# Reading a nanobody interface, swap by swap

The starting design was a 121-residue nanobody that sat against its target, a CENP-V/GFA domain-containing protein from the leotiomyceta fungi, using its three CDR loops and part of its framework. All structures and outcomes here are model predictions, not experimental results.

Target: MVDLTRRGICMCQGVVYEVEGKPEKTMACYCKHCKLNAGGAFQIVASFNKEQVKVVSGENLIGTWTLKDTTTGNDKHKRFCTRCGCTLWTVPMMFGGDKFMVRTSLLENGLEDYKPEGEIFTAGRPAYIEAIRGI

Starting nanobody: QVQLVESGGGMVQPGGSLRLSCAASGFTVIDYMMSWVRRAPGKGPEWVSVIYDNTDLTSYADSVEGRFTISRDNAKNTLYLQMNSLKPEDTALYYCARHDDGFYDHYRIYWGQGTQVTVSS

Predicted complex (target, then binder):
């Protein structure tokens, strides 16, 4: 369908946000950070412009942890719920802070409606996991 | 040994075009996420473009989208950046980079020496 506003929540439901429209790209990522954030073999992230993402409630529960990048000079900000620990999105400053890497698993029907277009950092895919079907 | 050698920089007028090349050795370019990063005088590094491993998917910084195109030639093991409609703010030392695991520091990133692009009247 055409114009979609999609609700996202953290595990405790204290943070509620919305994404508007379509992401630029949706990818399955096997890099170390994505695995650590997901607690699994990969993470499905959708890149949205920051204007497409709005916090509806629970902004006082959102914490930020900053990974400093001295090699490229670009930090990455991890936004998470301070009550339940759930990672909401990351903000890589290499894109000027204008793109949010949103976890599709937190979006209403997100895993079904935001299918990954490809896989990245596939050298990190464990041997017992096959590539995602159809991409 | 992993080596990345950039070339193709130079001086151009605003509105002009340049094509940068990054010859890779010691690894196969398609197996890795590859990027172009630039450093303008007095500024920190700025990501320009990325081409993802094992796909033809690409991403661009907003400041260059529509003007720059990243590509690779797997037969020549070479990464390219086609730069069109150049502006004075594109003046920078341009580096290609190989990313082993994600975009950030605590993973190894291999850099070339850079090639200078100067856009001036």

Residues are numbered sequentially along each chain, not by an antibody scheme.

The binder's CDR1 and CDR2 met the target loop running from Ile120 to Thr122, and CDR2 also reached a strand carrying Lys25 and Met27. CDR3 lay between the target's Cys31 to His33 segment and its stretch from Leu67 to Lys76. From the framework, Trp47 rested on target Met94 and Phe95, while Pro45 and Trp111 touched target Thr72.

## CDR3 beside the target's Cys31 and Lys32

The first mutant changed binder aspartate 101 to methionine and glycine 102 to isoleucine. Asp101 had rested against target Cys31 and Lys32, hydrogen bonding to the Lys32 backbone, while Gly102 only grazed Cys31 and Phe121.

With these swaps, predicted binding came out about equal to that of the starting design, which remained the current lead. The binder shifted, Met101 settled against target Cys31 and Phe121, and Ile102 found no steady partner. New hydrophobic contact may have offset the lost hydrogen bond.

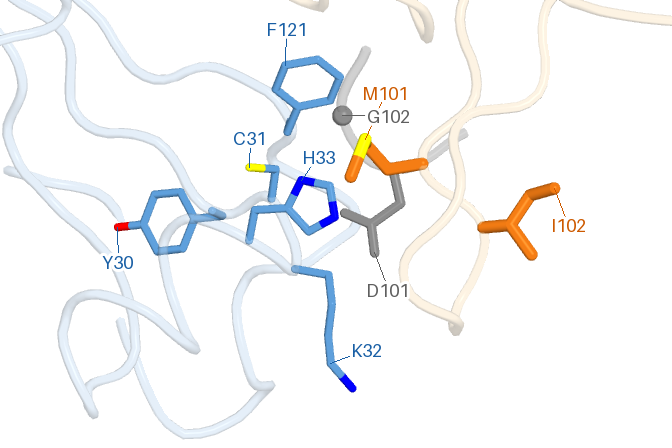
Aspartate 101 to methionine and glycine 102 to isoleucine, with old side chains in gray, new ones in orange, and target residues including Cys31, Lys32 and Phe121 in blue. These views use one predicted model apiece and draw its polar contacts as dashes; only those that persist from model to model count as bonds in the text.

## CDR2 and CDR3 along the target's strands and loops

Next, binder leucine 57, which lay against target Met27 and Glu117, went to threonine. Under this swap the modelled complex held about as well as before, and the current lead stayed. Thr57 touched target Lys25 instead, apparently trading one modest contact for another.

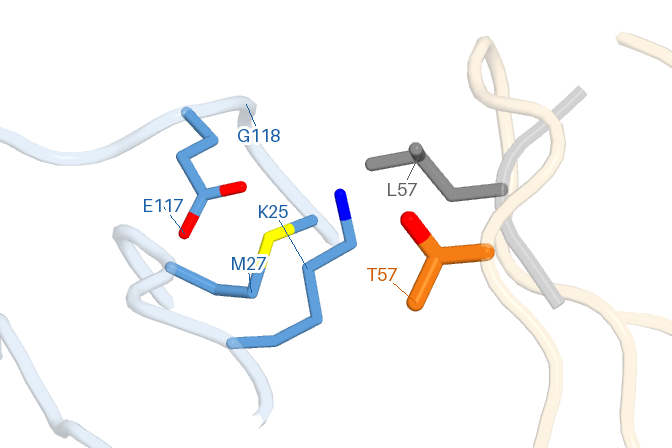
Leucine 57 to threonine, beside target Lys25, Met27 and Glu117.

Another mutant took binder threonine 55 to valine and aspartate 105 to histidine. Thr55 had brushed target Glu119. Asp105 had lain along target Asp69, Thr70 and Thr71, hydrogen bonding to Thr70.

Against the target, this mutant was predicted to perform on par with the current lead, and it was not kept. Val55 only skimmed target Met27, as His105 did His33 and Asp69. Removing a negative charge from beside Asp69 may have compensated for giving up the bonds to Thr70.

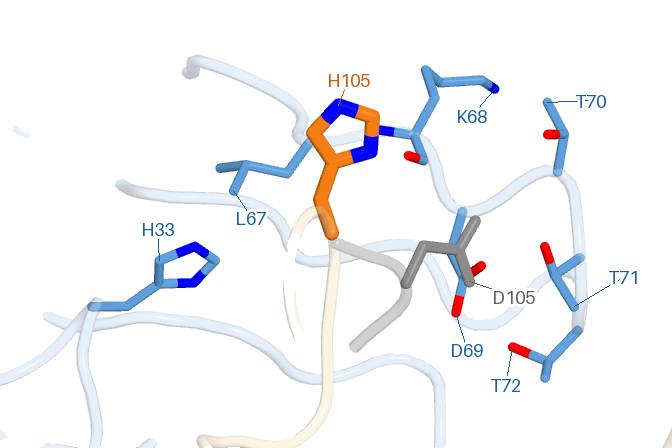
Aspartate 105 to histidine, near target His33, Asp69, Thr70 and Thr71.

Binder leucine 57, still against target Met27 and Glu117, was then swapped to tryptophan. According to the structural model, this increased binding, and the mutant became the current lead.

Trp57 kept the leucine's partners and added target Lys25, Gly118 and Ile120. Its broad indole ring probably covered enough extra surface to outweigh a lost hydrogen bond between the binder's Thr58 backbone and target Lys25.

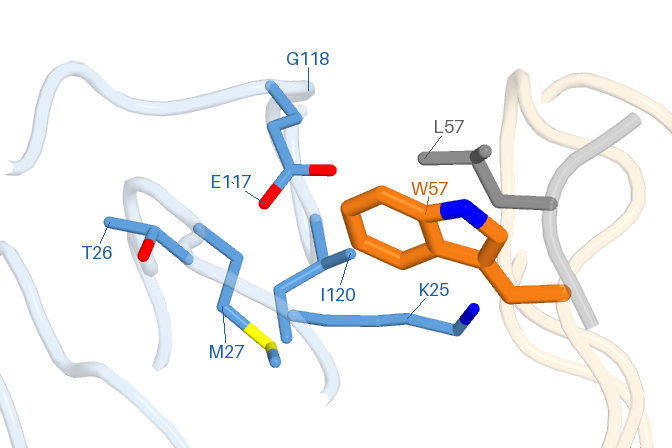
Leucine 57 to tryptophan, among target Lys25, Met27, Glu117, Gly118 and Ile120.

In CDR3, the next swap was tyrosine 104 to arginine. In the current lead, the tyrosine nestled among target His33, Leu67, Asp69 and Lys76. Given this swap, the mutant was expected to fall short of that lead in binding, and it was dropped.

Arg104 made no lasting contact, the binder moved, and its Asp101 lost hold of target Lys32. A flexible, charged chain seemed a poor substitute for an aromatic ring, even with the target's acidic Asp69 on offer.

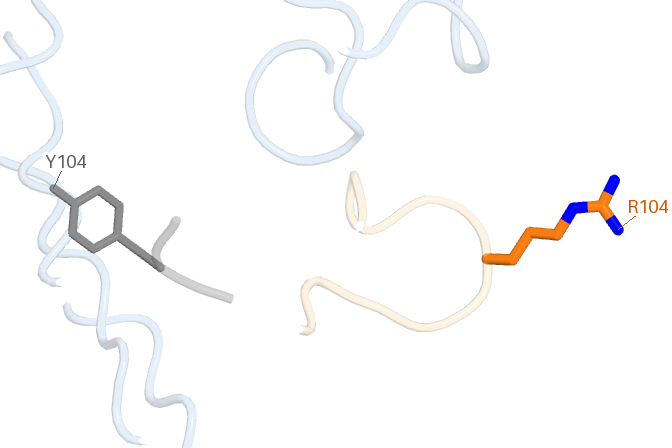
Tyrosine 104 to arginine, with the old binder laid onto the new pose and no target residue close enough to draw.

A CDR2 mutant combined aspartate 53 to arginine with tryptophan 57 to arginine. Asp53 had touched target Ile120 and hydrogen bonded to Thr122 and to the backbone of Phe121 and Thr122. Trp57 had covered the patch around target Lys25 and Met27.

When both arginines were introduced, the predicted complex was far weaker, and they were discarded. The model could not place the binder reliably, so there were no new contacts to read. Losing the acidic hydrogen bond acceptor could have hurt, as could putting a positive charge near target Lys25.

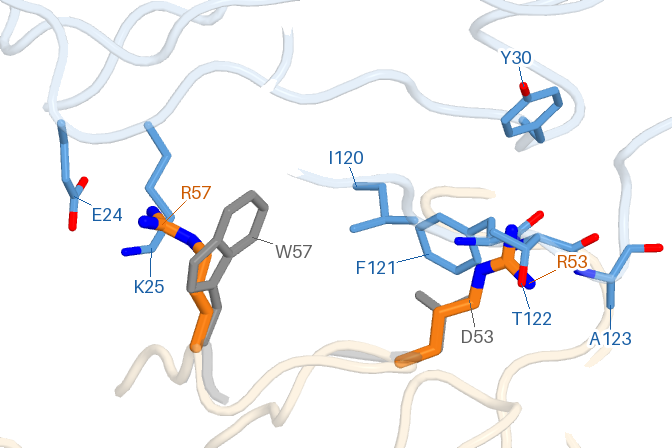
Aspartate 53 and tryptophan 57 to arginine, laid onto the earlier pose near target Lys25, Ile120, Phe121 and Thr122.

Binder tyrosine 104 to lysine came next, with aspartate 105 to tryptophan. Tyr104 occupied its site by target His33 and Leu67, whereas Asp105 had no steady contact in the current lead.

With this pair, computed binding came out weaker, and the lead stood. In a shifted pose, Lys104 only grazed target Lys32, and Trp105 reached Leu36. The result echoed the arginine at 104 and suggested the missing ring mattered, though Trp105 may have contributed.

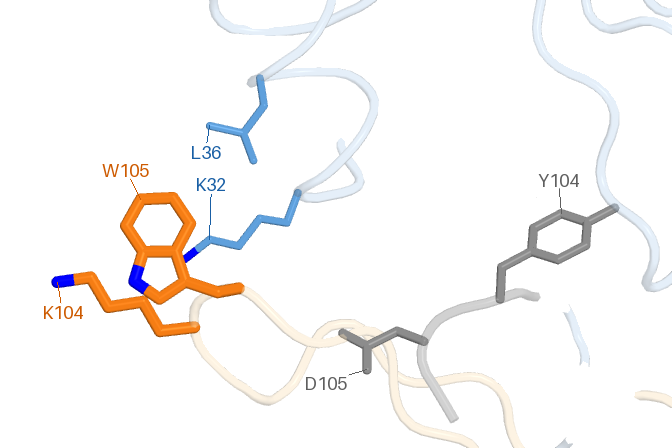
Tyrosine 104 to lysine and aspartate 105 to tryptophan near target Lys32 and Leu36, with the old binder laid onto the new pose.

Binder tryptophan 57 to arginine was also paired with serine 59 to glycine. The tryptophan had spanned the surface from target Lys25 to Ile120, and the serine had leaned on Phe95.

Owing to these swaps, the modelled complex weakened sharply, and neither was kept. Again no trustworthy pose emerged. Arg57 was the common suspect in both such cases, but it was never tested alone.

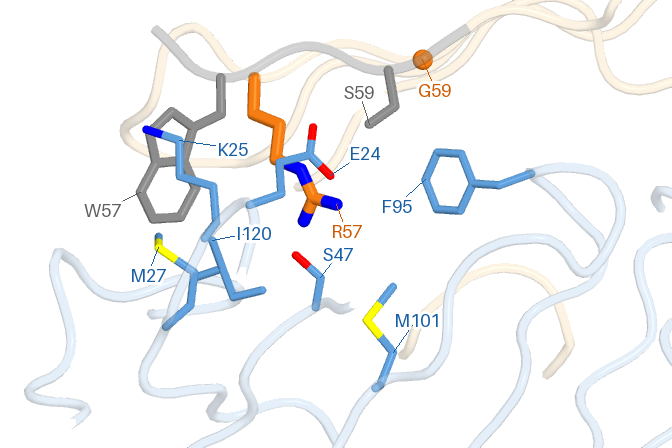
Tryptophan 57 to arginine and serine 59 to glycine, near target Lys25, Met27, Phe95 and Ile120.

Another mutant returned binder tryptophan 57 to leucine and changed aspartate 105 to glutamate. This replaced the ring over target Lys25, Met27, Glu117, Gly118 and Ile120, plus an aspartate with no regular partner.

Against the target, it was predicted to perform worse than the current lead and was set aside. The pose shifted, Leu57 did not reach target Gly118 or Ile120, and Glu105 merely brushed His33 and Leu67. This fitted tryptophan's earlier advantage over leucine, although the glutamate's share was unknown.

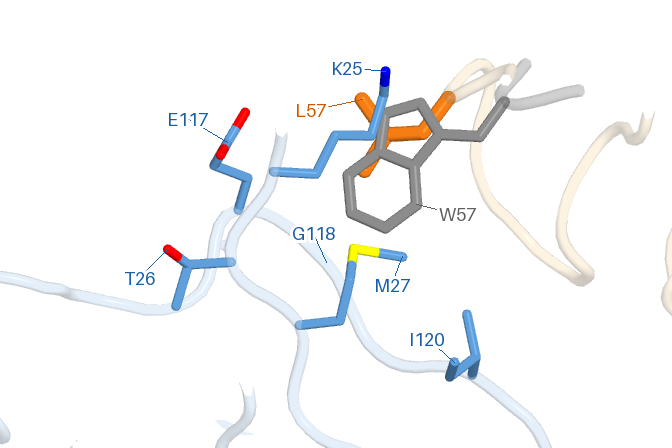
Tryptophan 57 to leucine, beside target Lys25, Met27, Glu117, Gly118 and Ile120.

## Around the target's Phe121 and Phe95

Binder aspartate 31 to threonine was tried with aspartate 53 to glutamate. Asp31 had lightly touched target Thr122, while Asp53 held its hydrogen bonds to Phe121 and Thr122. According to the structural model, the pair increased binding, and both swaps joined Trp57 in the current lead.

Thr31 remained peripheral. Glu53 preserved the hydrogen bonds and now lay against target Phe121 and Thr122 as well as Ile120. Meanwhile, binder Asn54 lost its bond to target Thr122, and Trp57 slipped off target Ile120. Glutamate's extra carbon plausibly improved the fit, but neither swap was isolated.

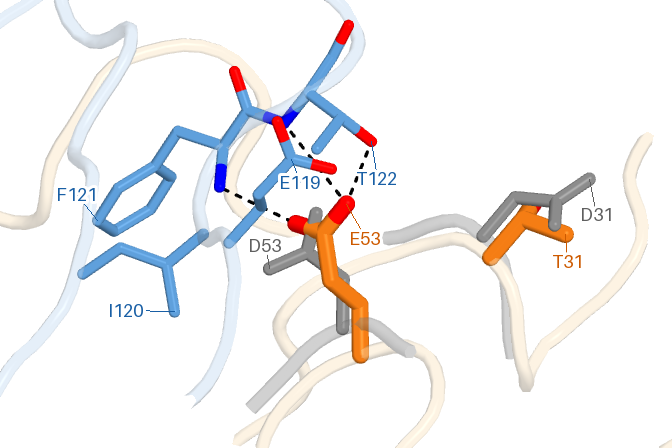
Aspartate 31 to threonine and aspartate 53 to glutamate, beside target Glu119 through Thr122.

The following mutant changed binder serine 59 to leucine and glycine 102 to aspartate. Both had made only glancing contact, Ser59 with target Phe95 and Gly102 with Cys31 and Phe121.

Given these swaps, the mutant was expected to fall far short of the current lead in binding, and it was dropped. Leu59 met target Glu24, Asp102 found no stable partner, and the binder shifted, losing framework contacts with target Thr71 and Thr72. Isoleucine had been tolerated at 102 in the first mutant, so charge there, or bulk at 59, seemed likelier causes than losing glycine itself.

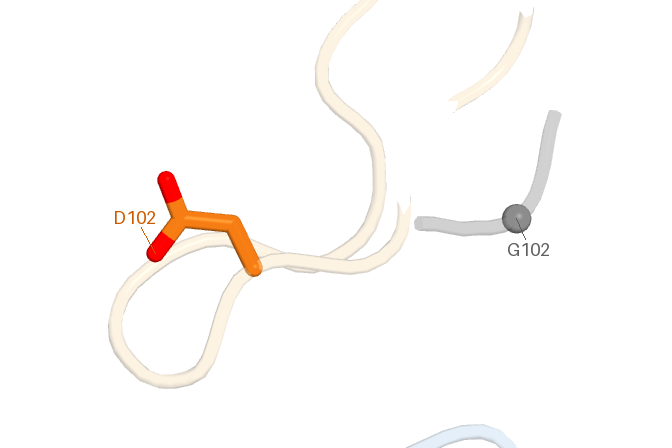
Glycine 102 to aspartate, with the old binder laid onto the new pose and no target residue within drawing range.

Binder aspartate 101 to glutamine came with histidine 106 to asparagine. Asp101 still held target Cys31 and Lys32, and His106 now just skimmed Thr71.

When these were introduced, the predicted complex was about as tight as before, leaving the current lead unchanged. Gln101 made a backbone-to-backbone hydrogen bond with target Lys32, and Asn106 grazed Thr71. The negative charge at 101 appeared dispensable.

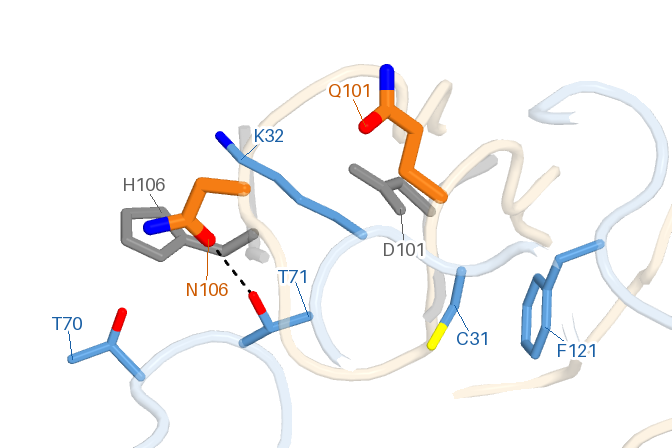
Aspartate 101 to glutamine and histidine 106 to asparagine, near target Cys31, Lys32 and Thr71.

Next came binder tryptophan 57 to methionine and phenylalanine 103 to isoleucine. Trp57 had covered target Lys25, Met27 and Glu117. Phe103 had rested on target Met94 and Phe121, its backbone hydrogen bonding to Thr72.

With these swaps, modelled binding came out weaker than for the current lead, which stayed. Met57 kept the same partners, but Ile103 moved to target Lys32, and in the altered pose binder Tyr104 left target Leu67. Losing either aromatic ring could have been responsible.

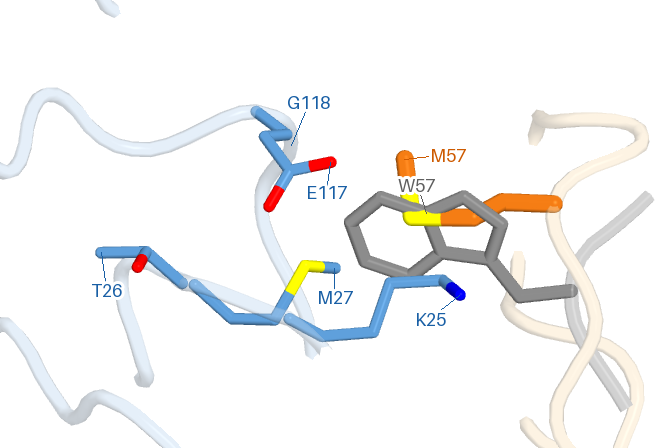
Tryptophan 57 to methionine, beside target Lys25, Met27 and Glu117.

Binder methionine 33 to valine was combined with tyrosine 107 to arginine. Met33 had lain against target Ile120 and Phe121, while Tyr107 had no consistent contact in the current lead. Owing to this pair, the predicted complex strengthened, and the mutant took over as the current lead.

Val33 retained only target Phe121, and Arg107 had no steady partner. Elsewhere, binder Val50 and Ala61 gained contact with target Phe95, and binder His106 hydrogen bonded to target Asp69, while framework contacts with Thr71 and Thr72 were lost. The swapped residues' own contacts did not explain the gain, which may have been indirect.

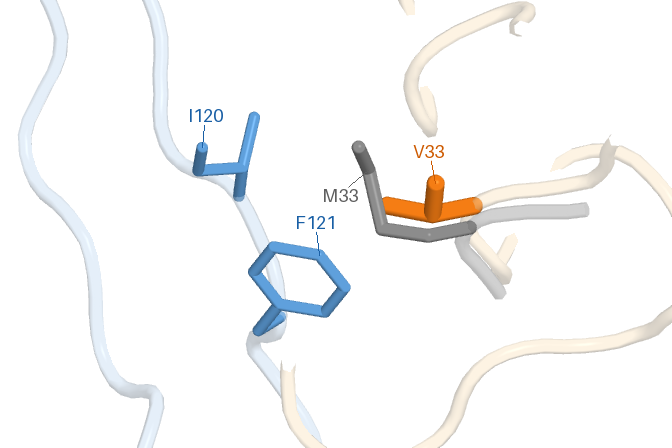
Methionine 33 to valine, beside target Ile120 and Phe121.

Another mutant took binder tyrosine 52 to glycine and tyrosine 104 to glycine. Tyr52 had leaned on target Ile120, and Tyr104 on His33, Leu67, Asp69 and Lys76.

Against the target, it was predicted to perform far worse than the current lead and was not kept. Gly52 had no steady contact, Gly104 scarcely reached target Leu67, and the binder shifted. Removing both rings probably left gaps at the interface and loosened the loops.

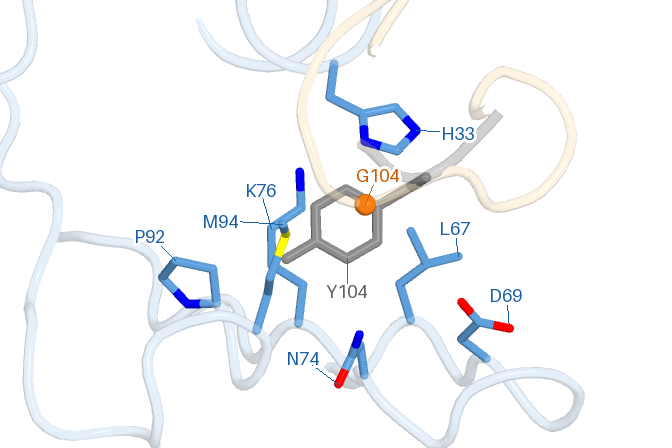
Tyrosine 104 to glycine, among target His33, Leu67, Asp69 and Lys76.

## The whole interface

The best design carried aspartate 31 to threonine, methionine 33 to valine, aspartate 53 to glutamate, leucine 57 to tryptophan and tyrosine 107 to arginine. It was predicted to bind far better than the start, with a confidently modelled interface.

Final nanobody: QVQLVESGGGMVQPGGSLRLSCAASGFTVITYVMSWVRRAPGKGPEWVSVIYENTDWTSYADSVEGRFTISRDNAKNTLYLQMNSLKPEDTALYYCARHDDGFYDHRRIYWGQGTQVTVSS

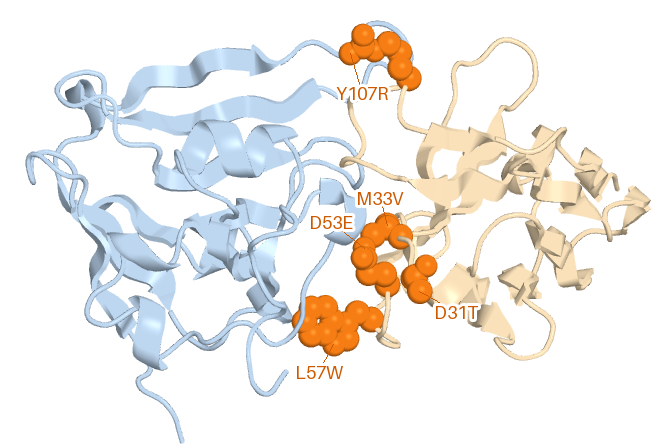
The final complex, with the target in pale blue, the binder in pale orange and side chains that differ from the start as orange spheres.

The predictions favored a binder that combined broad aromatic contacts with an acidic hydrogen bond acceptor. The clearest cases, each backed by a single swap, were Trp57 over target Lys25 and Met27, and Tyr104 among target His33, Leu67, Asp69 and Lys76. Paired swaps supported an acid at binder position 53, preferably glutamate, to hold the target's Phe121 and Thr122. Less directly, they supported keeping the binder's Tyr52 and Phe103 rings and a compact hydrophobic residue at 33. Binder Trp47, Val50, Ser59 and Ala61 completed the interface around target Phe95.

Binder positions 55, 101 and 106 looked permissive, and 105 accepted histidine. The predictions argued against positive charges at 57 or 104 and against stripping away the interface's aromatic rings. They also warned, though only through paired swaps, against arginine at 53, aspartate at 102 and replacing the serine at 59.